# A nanobody against a Bacillus lipoyl-binding domain

The surface this nanobody covers, on a lipoyl-binding domain-containing protein from Bacillus taeanensis, combines an exposed strand edge, a tryptophan and small hydrophobic patches, with acidic side chains scattered around them. The structures here are models, so every effect on binding is a prediction rather than a measurement.

Target sequence: MKQVIEALYSPCHGKVEEVYVKLGAYVYEWEKLFVIRTTEQIEEVSIGISGKISKLNIQKGDIVNPDMILAELEDDFVISGSD

Starting nanobody: QVQLQESGGGLVQAGGSLRLSCTYSGQISSRYVMGWFRQAPGKERETVATISLSRGRAQYADAVKGRFTISRDNAKDTVYLEMNSLKPEDTAVYYCASSYHVVSNSYPDNWGQGTQVTVSS

In silico complex, binder last:
Amino acid sequence: MKQVIEALYSPCHGKVEEVYVKLGAYVYEWEKLFVIRTTEQIEEVSIGISGKISKLNIQKGDIVNPDMILAELEDDFVISGSD
Amino acid sequence: QVQLQESGGGLVQAGGSLRLSCTYSGQISSRYVMGWFRQAPGKERETVATISLSRGRAQYADAVKGRFTISRDNAKDTVYLEMNSLKPEDTAVYYCASSYHVVSNSYPDNWGQGTQVTVSS
């Protein structure tokens, strides 16, 4: 089974205040990925699946929205046939 | 489209227990995170617990650690919230929510309609 590439979209519209991950890093559930400042609050974004960050499209200061792919993750989880 | 349906709310005395259920349908995969949120009158909605559908790993708000347990049954497309040692301050509408890939406390992808939990003294 080949690795699955998962696109990690922004959950909200805002400005990236922090990026906690680096290209090539392996992450596990609940690890923090990004902090996004919205007009209302600071939103911490955590990973909900595990895998290796294979692409990182943002840096501190970038403006993001829900249509944008912030990062890509190589997911070698093969139990699910979906996604 | 993801659809979420909560059940199991009700009125219970302080110190009592309840079990909430959330059945989900639609395009849900093991890459989703499920969670329970609550909102008391006049307060902001807050995270109670989350669970990954892939590995069943859970995370809890400090206020409920040791009293609440989130679990999943992927065969039944259901997540549960077992609530023990209930307090009047646990009174709220409880919402099931889902998030795809990433977890955001304020911006889950889908919400259920909510179920009322009322804890009397």

Residues are numbered sequentially along each chain, not by an antibody scheme. At the start, the binder's CDR3 forms backbone hydrogen bonds with target E43, S46 and G48. CDR2 lies against target E29 and W30, and CDR1 reaches target E6, W30 and I49. Each step modifies the running best and is compared with it.

## Step 1: H101→G

In CDR3, H101 packs against target E6, L8 and I49 and hydrogen-bonds to E6 and the backbones of A7 and G48. With H101→G, predicted binding is improved, and the edit is carried forward. Only the backbone bond to target G48 survives. Perhaps the histidine crowds the strand edge and glycine lets the loop settle.

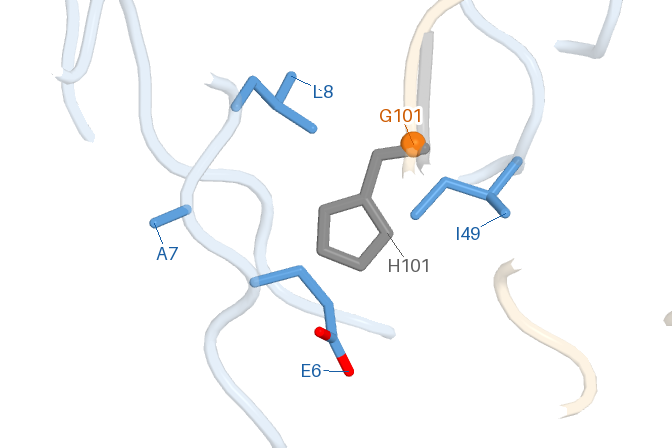
H101→G near target E6, A7, L8 and I49, with the old side chain gray, the new one orange and target residues blue. Throughout, dashed lines are the polar contacts of just the one model drawn; the text goes by what most predictions agree on, which may be fewer bonds.

## Step 2: R57→H, Y100→R, V102→K

R57 in CDR2 forms a salt bridge with target E29. In CDR3, Y100 hydrogen-bonds to target E6, and V102 rests on target L8 and V45. The variant underperforms badly in silico and cannot be placed reliably. Pushing a charged lysine into a hydrophobic patch is a plausible cause, but the edits are not separated.

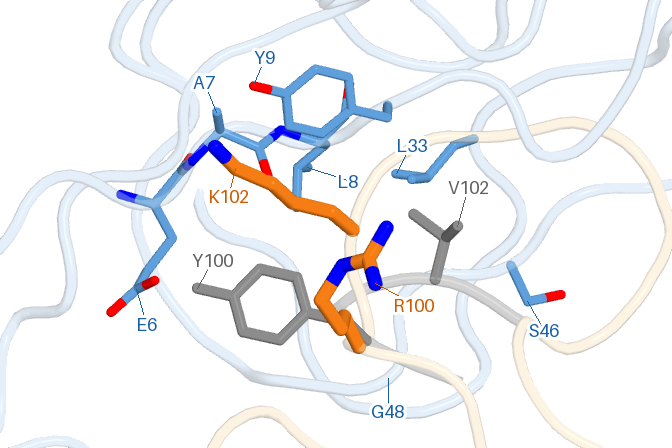
V102→K and Y100→R, overlaid on the earlier pose near target E6, L8, Y9 and S46.

## Step 3: R57→K, S104→M, Y107→V

Along with the R57 bridge to target E29, this changes CDR3's S104, which touches target P11, and Y107, which lies across target P11, C12, T38 and E43. The calculation strongly disfavors the combination and finds no convincing binding mode. Valine probably cannot cover the tyrosine's footprint, though the other edits may contribute.

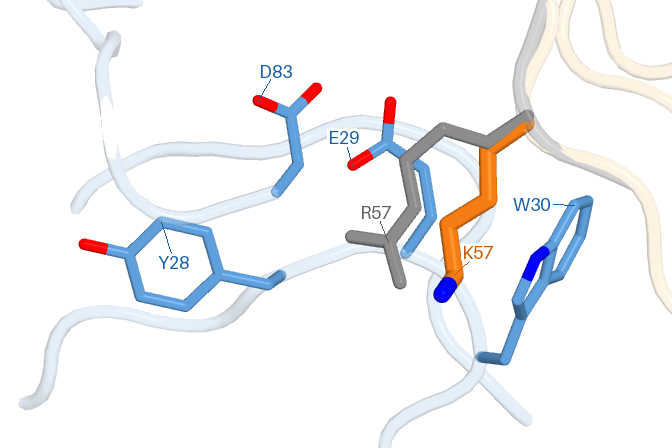
R57→K, overlaid on the earlier pose near target Y28, E29, W30 and D83.

## Step 4: S106→E

The CDR3 serine hydrogen-bonds to target Q41 and E43, also using its backbone for the latter. S106→E is expected to reduce affinity sharply, and no dependable complex emerges. It likely replaces a compact hydrogen-bond donor with a longer, negative side chain that target E43 repels.

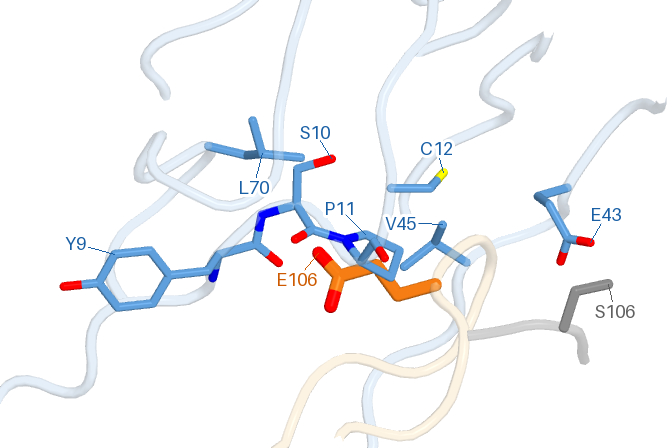
S106→E, overlaid on the earlier pose near target P11, C12, E43 and V45.

## Step 5: S99→F, Y100→R

At the start of CDR3, S99 has no lasting contact with the target, while Y100 hydrogen-bonds to target E6. The pair outperforms the running best in silico and is kept. R100 now lies against target Y9 and hydrogen-bonds to the backbone of target P66, while F99 stays off the interface.

Arginine suits both an aromatic ring and a backbone carbonyl, although phenylalanine could help by shaping the loop. Y100→R also appeared in step 2, which suggests the trouble there involved its companions.

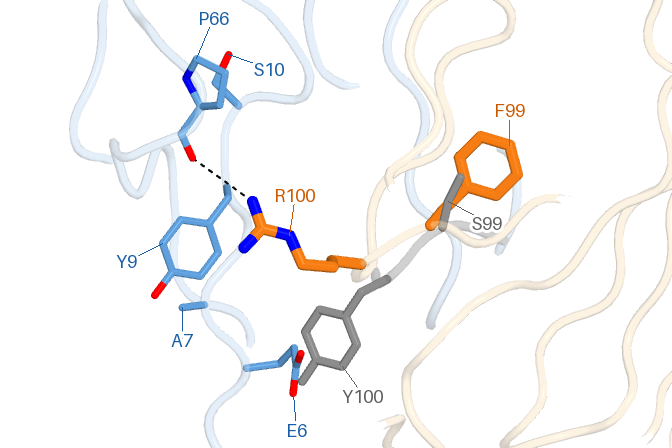
Y100→R and S99→F near target E6, Y9 and P66.

## Step 6: R57→A

This edit removes the side chain that packs on target E29 and pairs with its charge. Predicted binding is essentially unchanged, so R57 stays. Alanine still touches target E29, and binder R55 picks up a salt bridge to it, which may compensate.

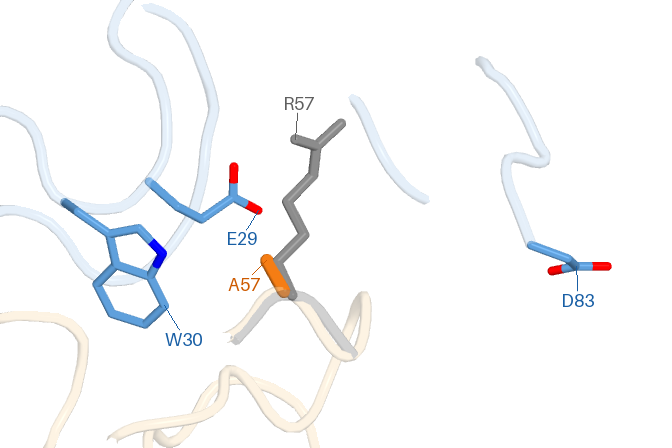
R57→A near target E29, W30 and D83.

## Step 7: M34→I

M34, in CDR1, makes no persistent contact with the target. M34→I is expected to enhance affinity and joins the running best. Isoleucine makes none either, so contacts do not explain the gain. This position usually faces the nanobody core, where it might influence how the loops sit.

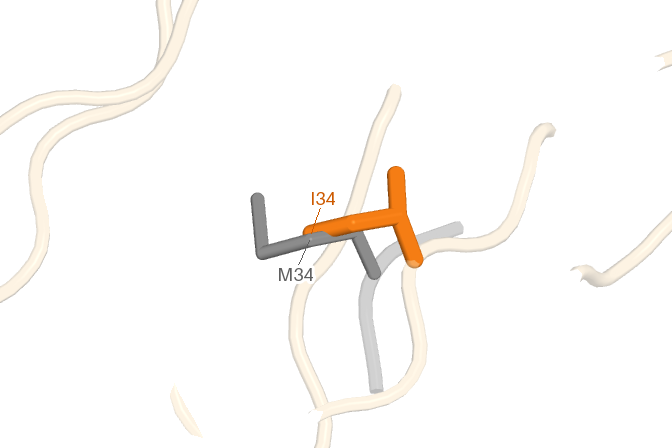
M34→I, with no target residue close enough to show.

## Step 8: Y107→W

Y107 covers target P11, C12, T38 and E43 and now also hydrogen-bonds to T38. With Y107→W, predicted binding is greatly reduced. Tryptophan still reaches target P11, C12 and E43 but loses T38, and binder S104 loses a hydrogen bond to E43. The site seems to fit tyrosine's size and hydroxyl better than a larger ring.

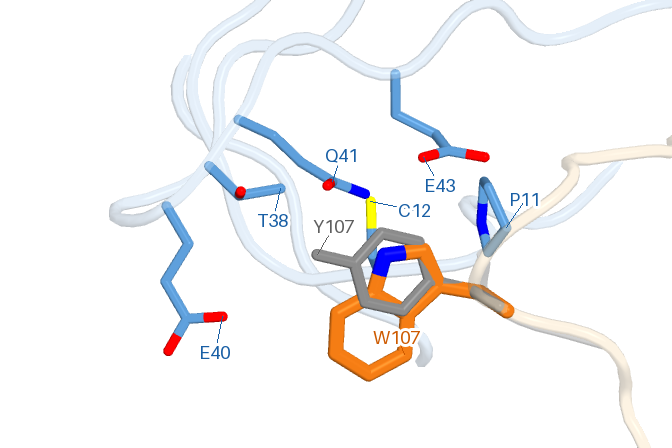
Y107→W near target P11, C12, T38 and E43.

## Step 9: R57→L

Here leucine replaces the arginine paired with target E29. The calculation rates the two about equally, and the running best stands. Leucine packs on target E29 without a salt bridge, while binder T50 loses target W30 and binder R55 loses its hydrogen bond to target S50. As with alanine, the charge at position 57 looks dispensable.

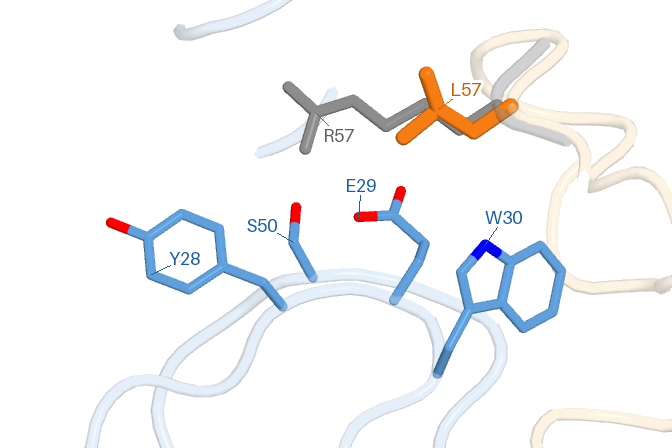
R57→L near target Y28, E29, W30 and S50.

## Step 10: I51→L, Q59→F

Both CDR2 residues lie near target W30, with I51 grazing it and Q59 packed against it. Predicted binding hardly moves, and neither edit is retained. The replacements make much the same contacts, and binder S52 gains a hydrogen bond to the backbone of target G48. An aromatic partner for the tryptophan brings no evident benefit in this pairing.

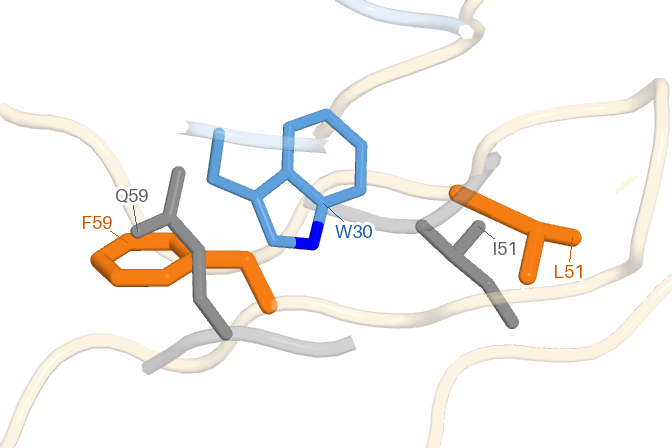
Q59→F and I51→L beside target W30.

## Step 11: G101→L, S104→N, Y107→F

G101 bonds to the backbone of target G48. S104 touches target P11 and hydrogen-bonds to E43, and Y107 spans its patch, bonded to target T38. Together these CDR3 edits are strongly disfavored by the calculation.

L101 keeps the backbone bond and adds packing on target E6 and I49, but N104 retains only target P11 and F107 has no stable contact. Losing the polar anchors may loosen this end of the loop, and renewed bulk at 101 may also cost something.

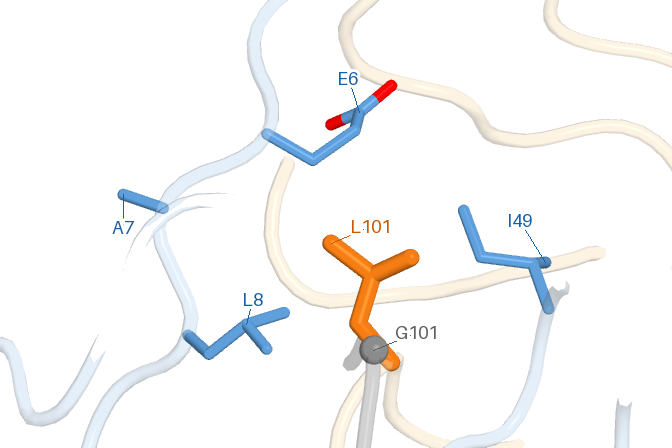
G101→L near target E6, A7, L8 and I49.

## Step 12: R31→E, V33→I, T50→E

In CDR1, R31 forms a salt bridge with target E6 and touches I49, while V33 packs on target W30 and G48. T50 in CDR2 also meets target W30. This set is favored by the calculation and becomes the running best.

I33 keeps valine's partners and may fill the space better. Otherwise the contacts do not account for the gain: E31 sits against the like-charged target E6, and E50 only brushes target W30. Binder R55 also loses its bond to target S50, and binder R57 its bridge to target E29. No single edit can be credited.

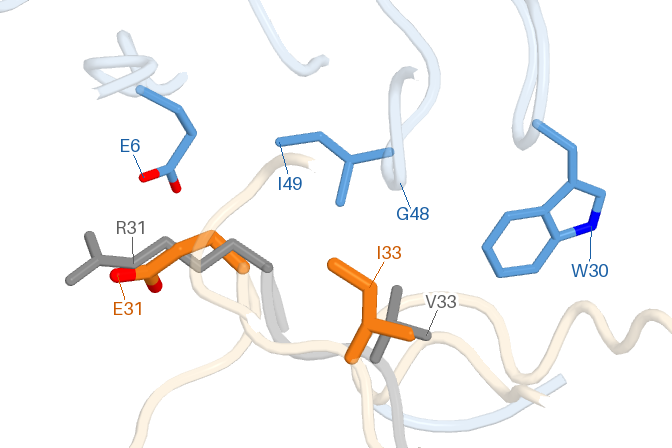
R31→E and V33→I near target E6, W30, G48 and I49.

## Step 13: E31→R, G56→H

E31, beside target E6, reverts to arginine, and G56, a CDR2 residue without regular target contact, becomes histidine. The variant underperforms in silico. The salt bridge to target E6 returns and binder E50 packs on target W30, while H56 finds no partner. The loop may need glycine's flexibility, so this does not establish that glutamate is preferable at 31.

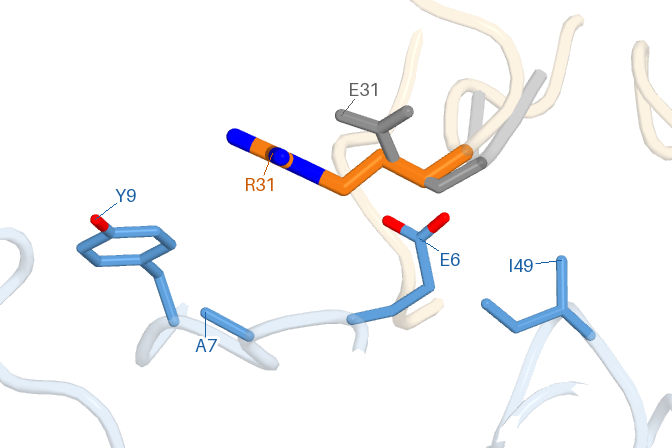
E31→R near target E6, A7, Y9 and I49.

## Step 14: A58→I

A58 in CDR2 makes only glancing contact with target W30. Predicted binding falls steeply with A58→I, leaving no trustworthy pose. So light a contact explains little, but the branched side chain might distort CDR2.

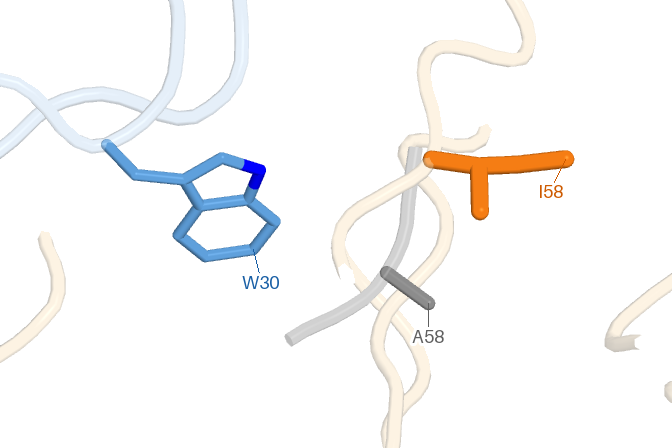
A58→I beside target W30.

## Step 15: L53→Y

L53 sits in CDR2 without consistently touching the target. A large loss of affinity is expected from L53→Y. Tyrosine finds no partner, and binder R55 loses a salt bridge to target D76. Binder S30 gains a hydrogen bond to target E6, and binder E50 and S52 pack on target W30. The loops may be rearranging at a cost these new contacts cannot offset.

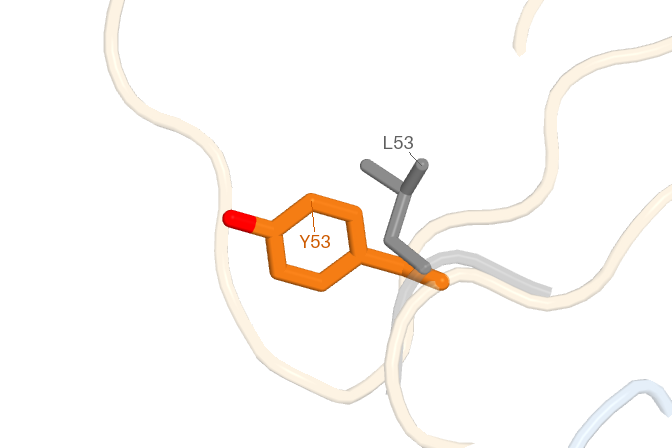
L53→Y, with no target residue within drawing range.

## Step 16: I51→F, R55→M

I51 skims target W30, while R55 now forms salt bridges with target D75 and D76 and packs on F77. The pair underperforms by a wide margin in silico, with no credible docked arrangement. Methionine cannot pair with the aspartates, a likely cost, though phenylalanine may also crowd CDR2.

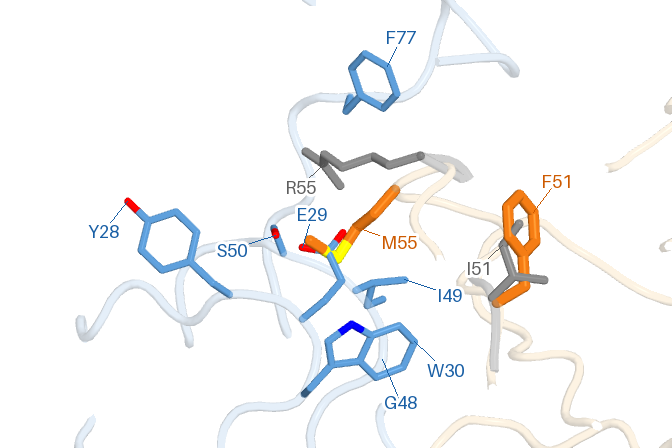
R55→M and I51→F, overlaid on the earlier pose near target E29, W30, S50 and F77.

## Step 17: R55→L, Q59→W

Leucine replaces R55 at target D75, D76 and F77, and tryptophan replaces Q59 against target W30. Predicted binding is much reduced, and the pose is again uncertain. Removal of the charge at 55 is shared with step 16, which suggests it matters, although neither step tests it alone.

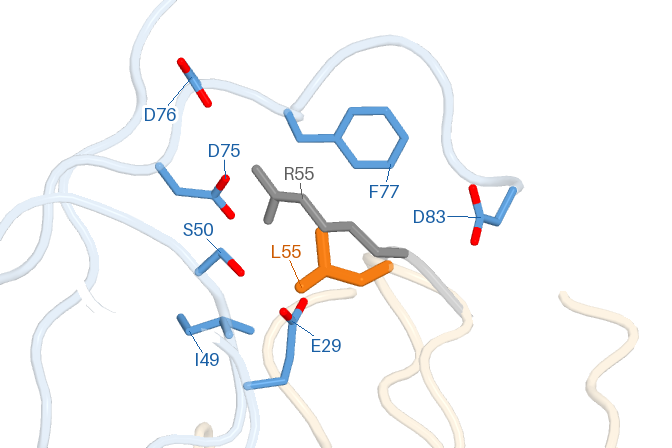
R55→L, overlaid on the earlier pose near target D75, D76 and F77.

## Step 18: S30→I

S30 in CDR1 lightly touches target I49. The calculation disfavors S30→I, and it is dropped. Isoleucine makes no steady contact, even as binder E31, R55 and R57 gain interactions with target I49, S50 and E29, respectively. These contacts leave the decline unexplained.

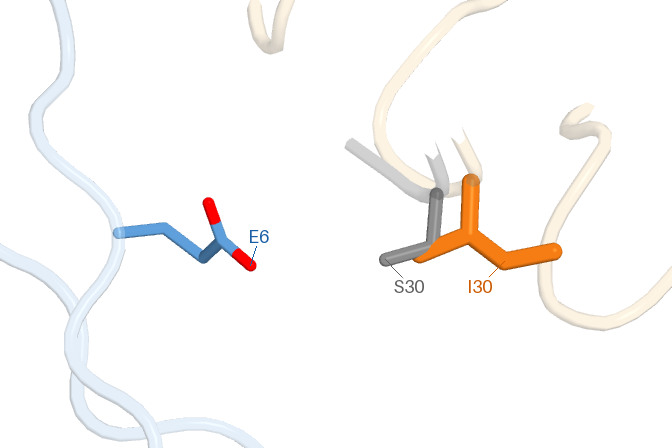
S30→I near target E6.

## What the target wants

The best design overall comes from step 12 and carries R31→E, V33→I, M34→I, T50→E, S99→F, Y100→R and H101→G. It far outperforms the start in silico, with a confidently modeled interface.

Final nanobody: QVQLQESGGGLVQAGGSLRLSCTYSGQISSEYIIGWFRQAPGKERETVAEISLSRGRAQYADAVKGRFTISRDNAKDTVYLEMNSLKPEDTAVYYCASFRGVVSNSYPDNWGQGTQVTVSS

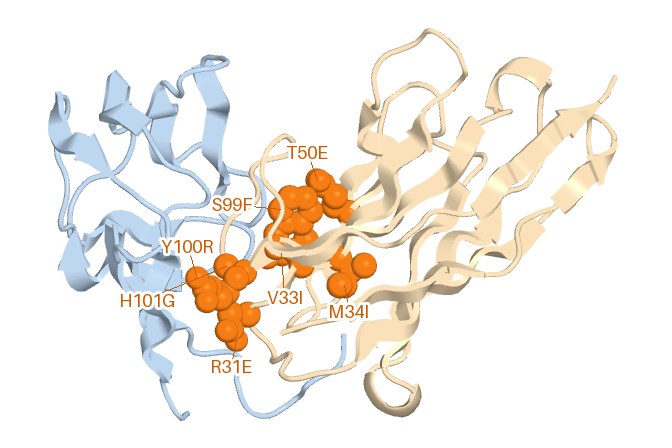
The final complex, with the target pale blue, the binder pale orange and side chains that differ from the start as orange spheres.

The predictions favor a CDR3 that follows the target's strand edge, with binder G101, V103, N105 and S106 making backbone-mediated hydrogen bonds to target G48, S46 and E43. Glycine is preferred over histidine at 101. The favored design has a small hydrophobic residue at 102 against target L8 and V45, serines at 104 and 106 for target E43, and tyrosine at 107, packing on target P11 and bonding to T38 and E40.

Around that core, the models favor aliphatic binder residues at 33 and 103 against target W30. With support only from combined edits, they also favor arginine at 100 against target Y9 and at 55 against target D75 and D76. Position 57 tolerates losing its charge, and isoleucine at 34 helps without touching the target.

The calculations argue against glutamate at 106, tryptophan at 107 and added bulk at 30, 53 or 58, and less directly against lysine at 102 or hydrophobic replacements at 55.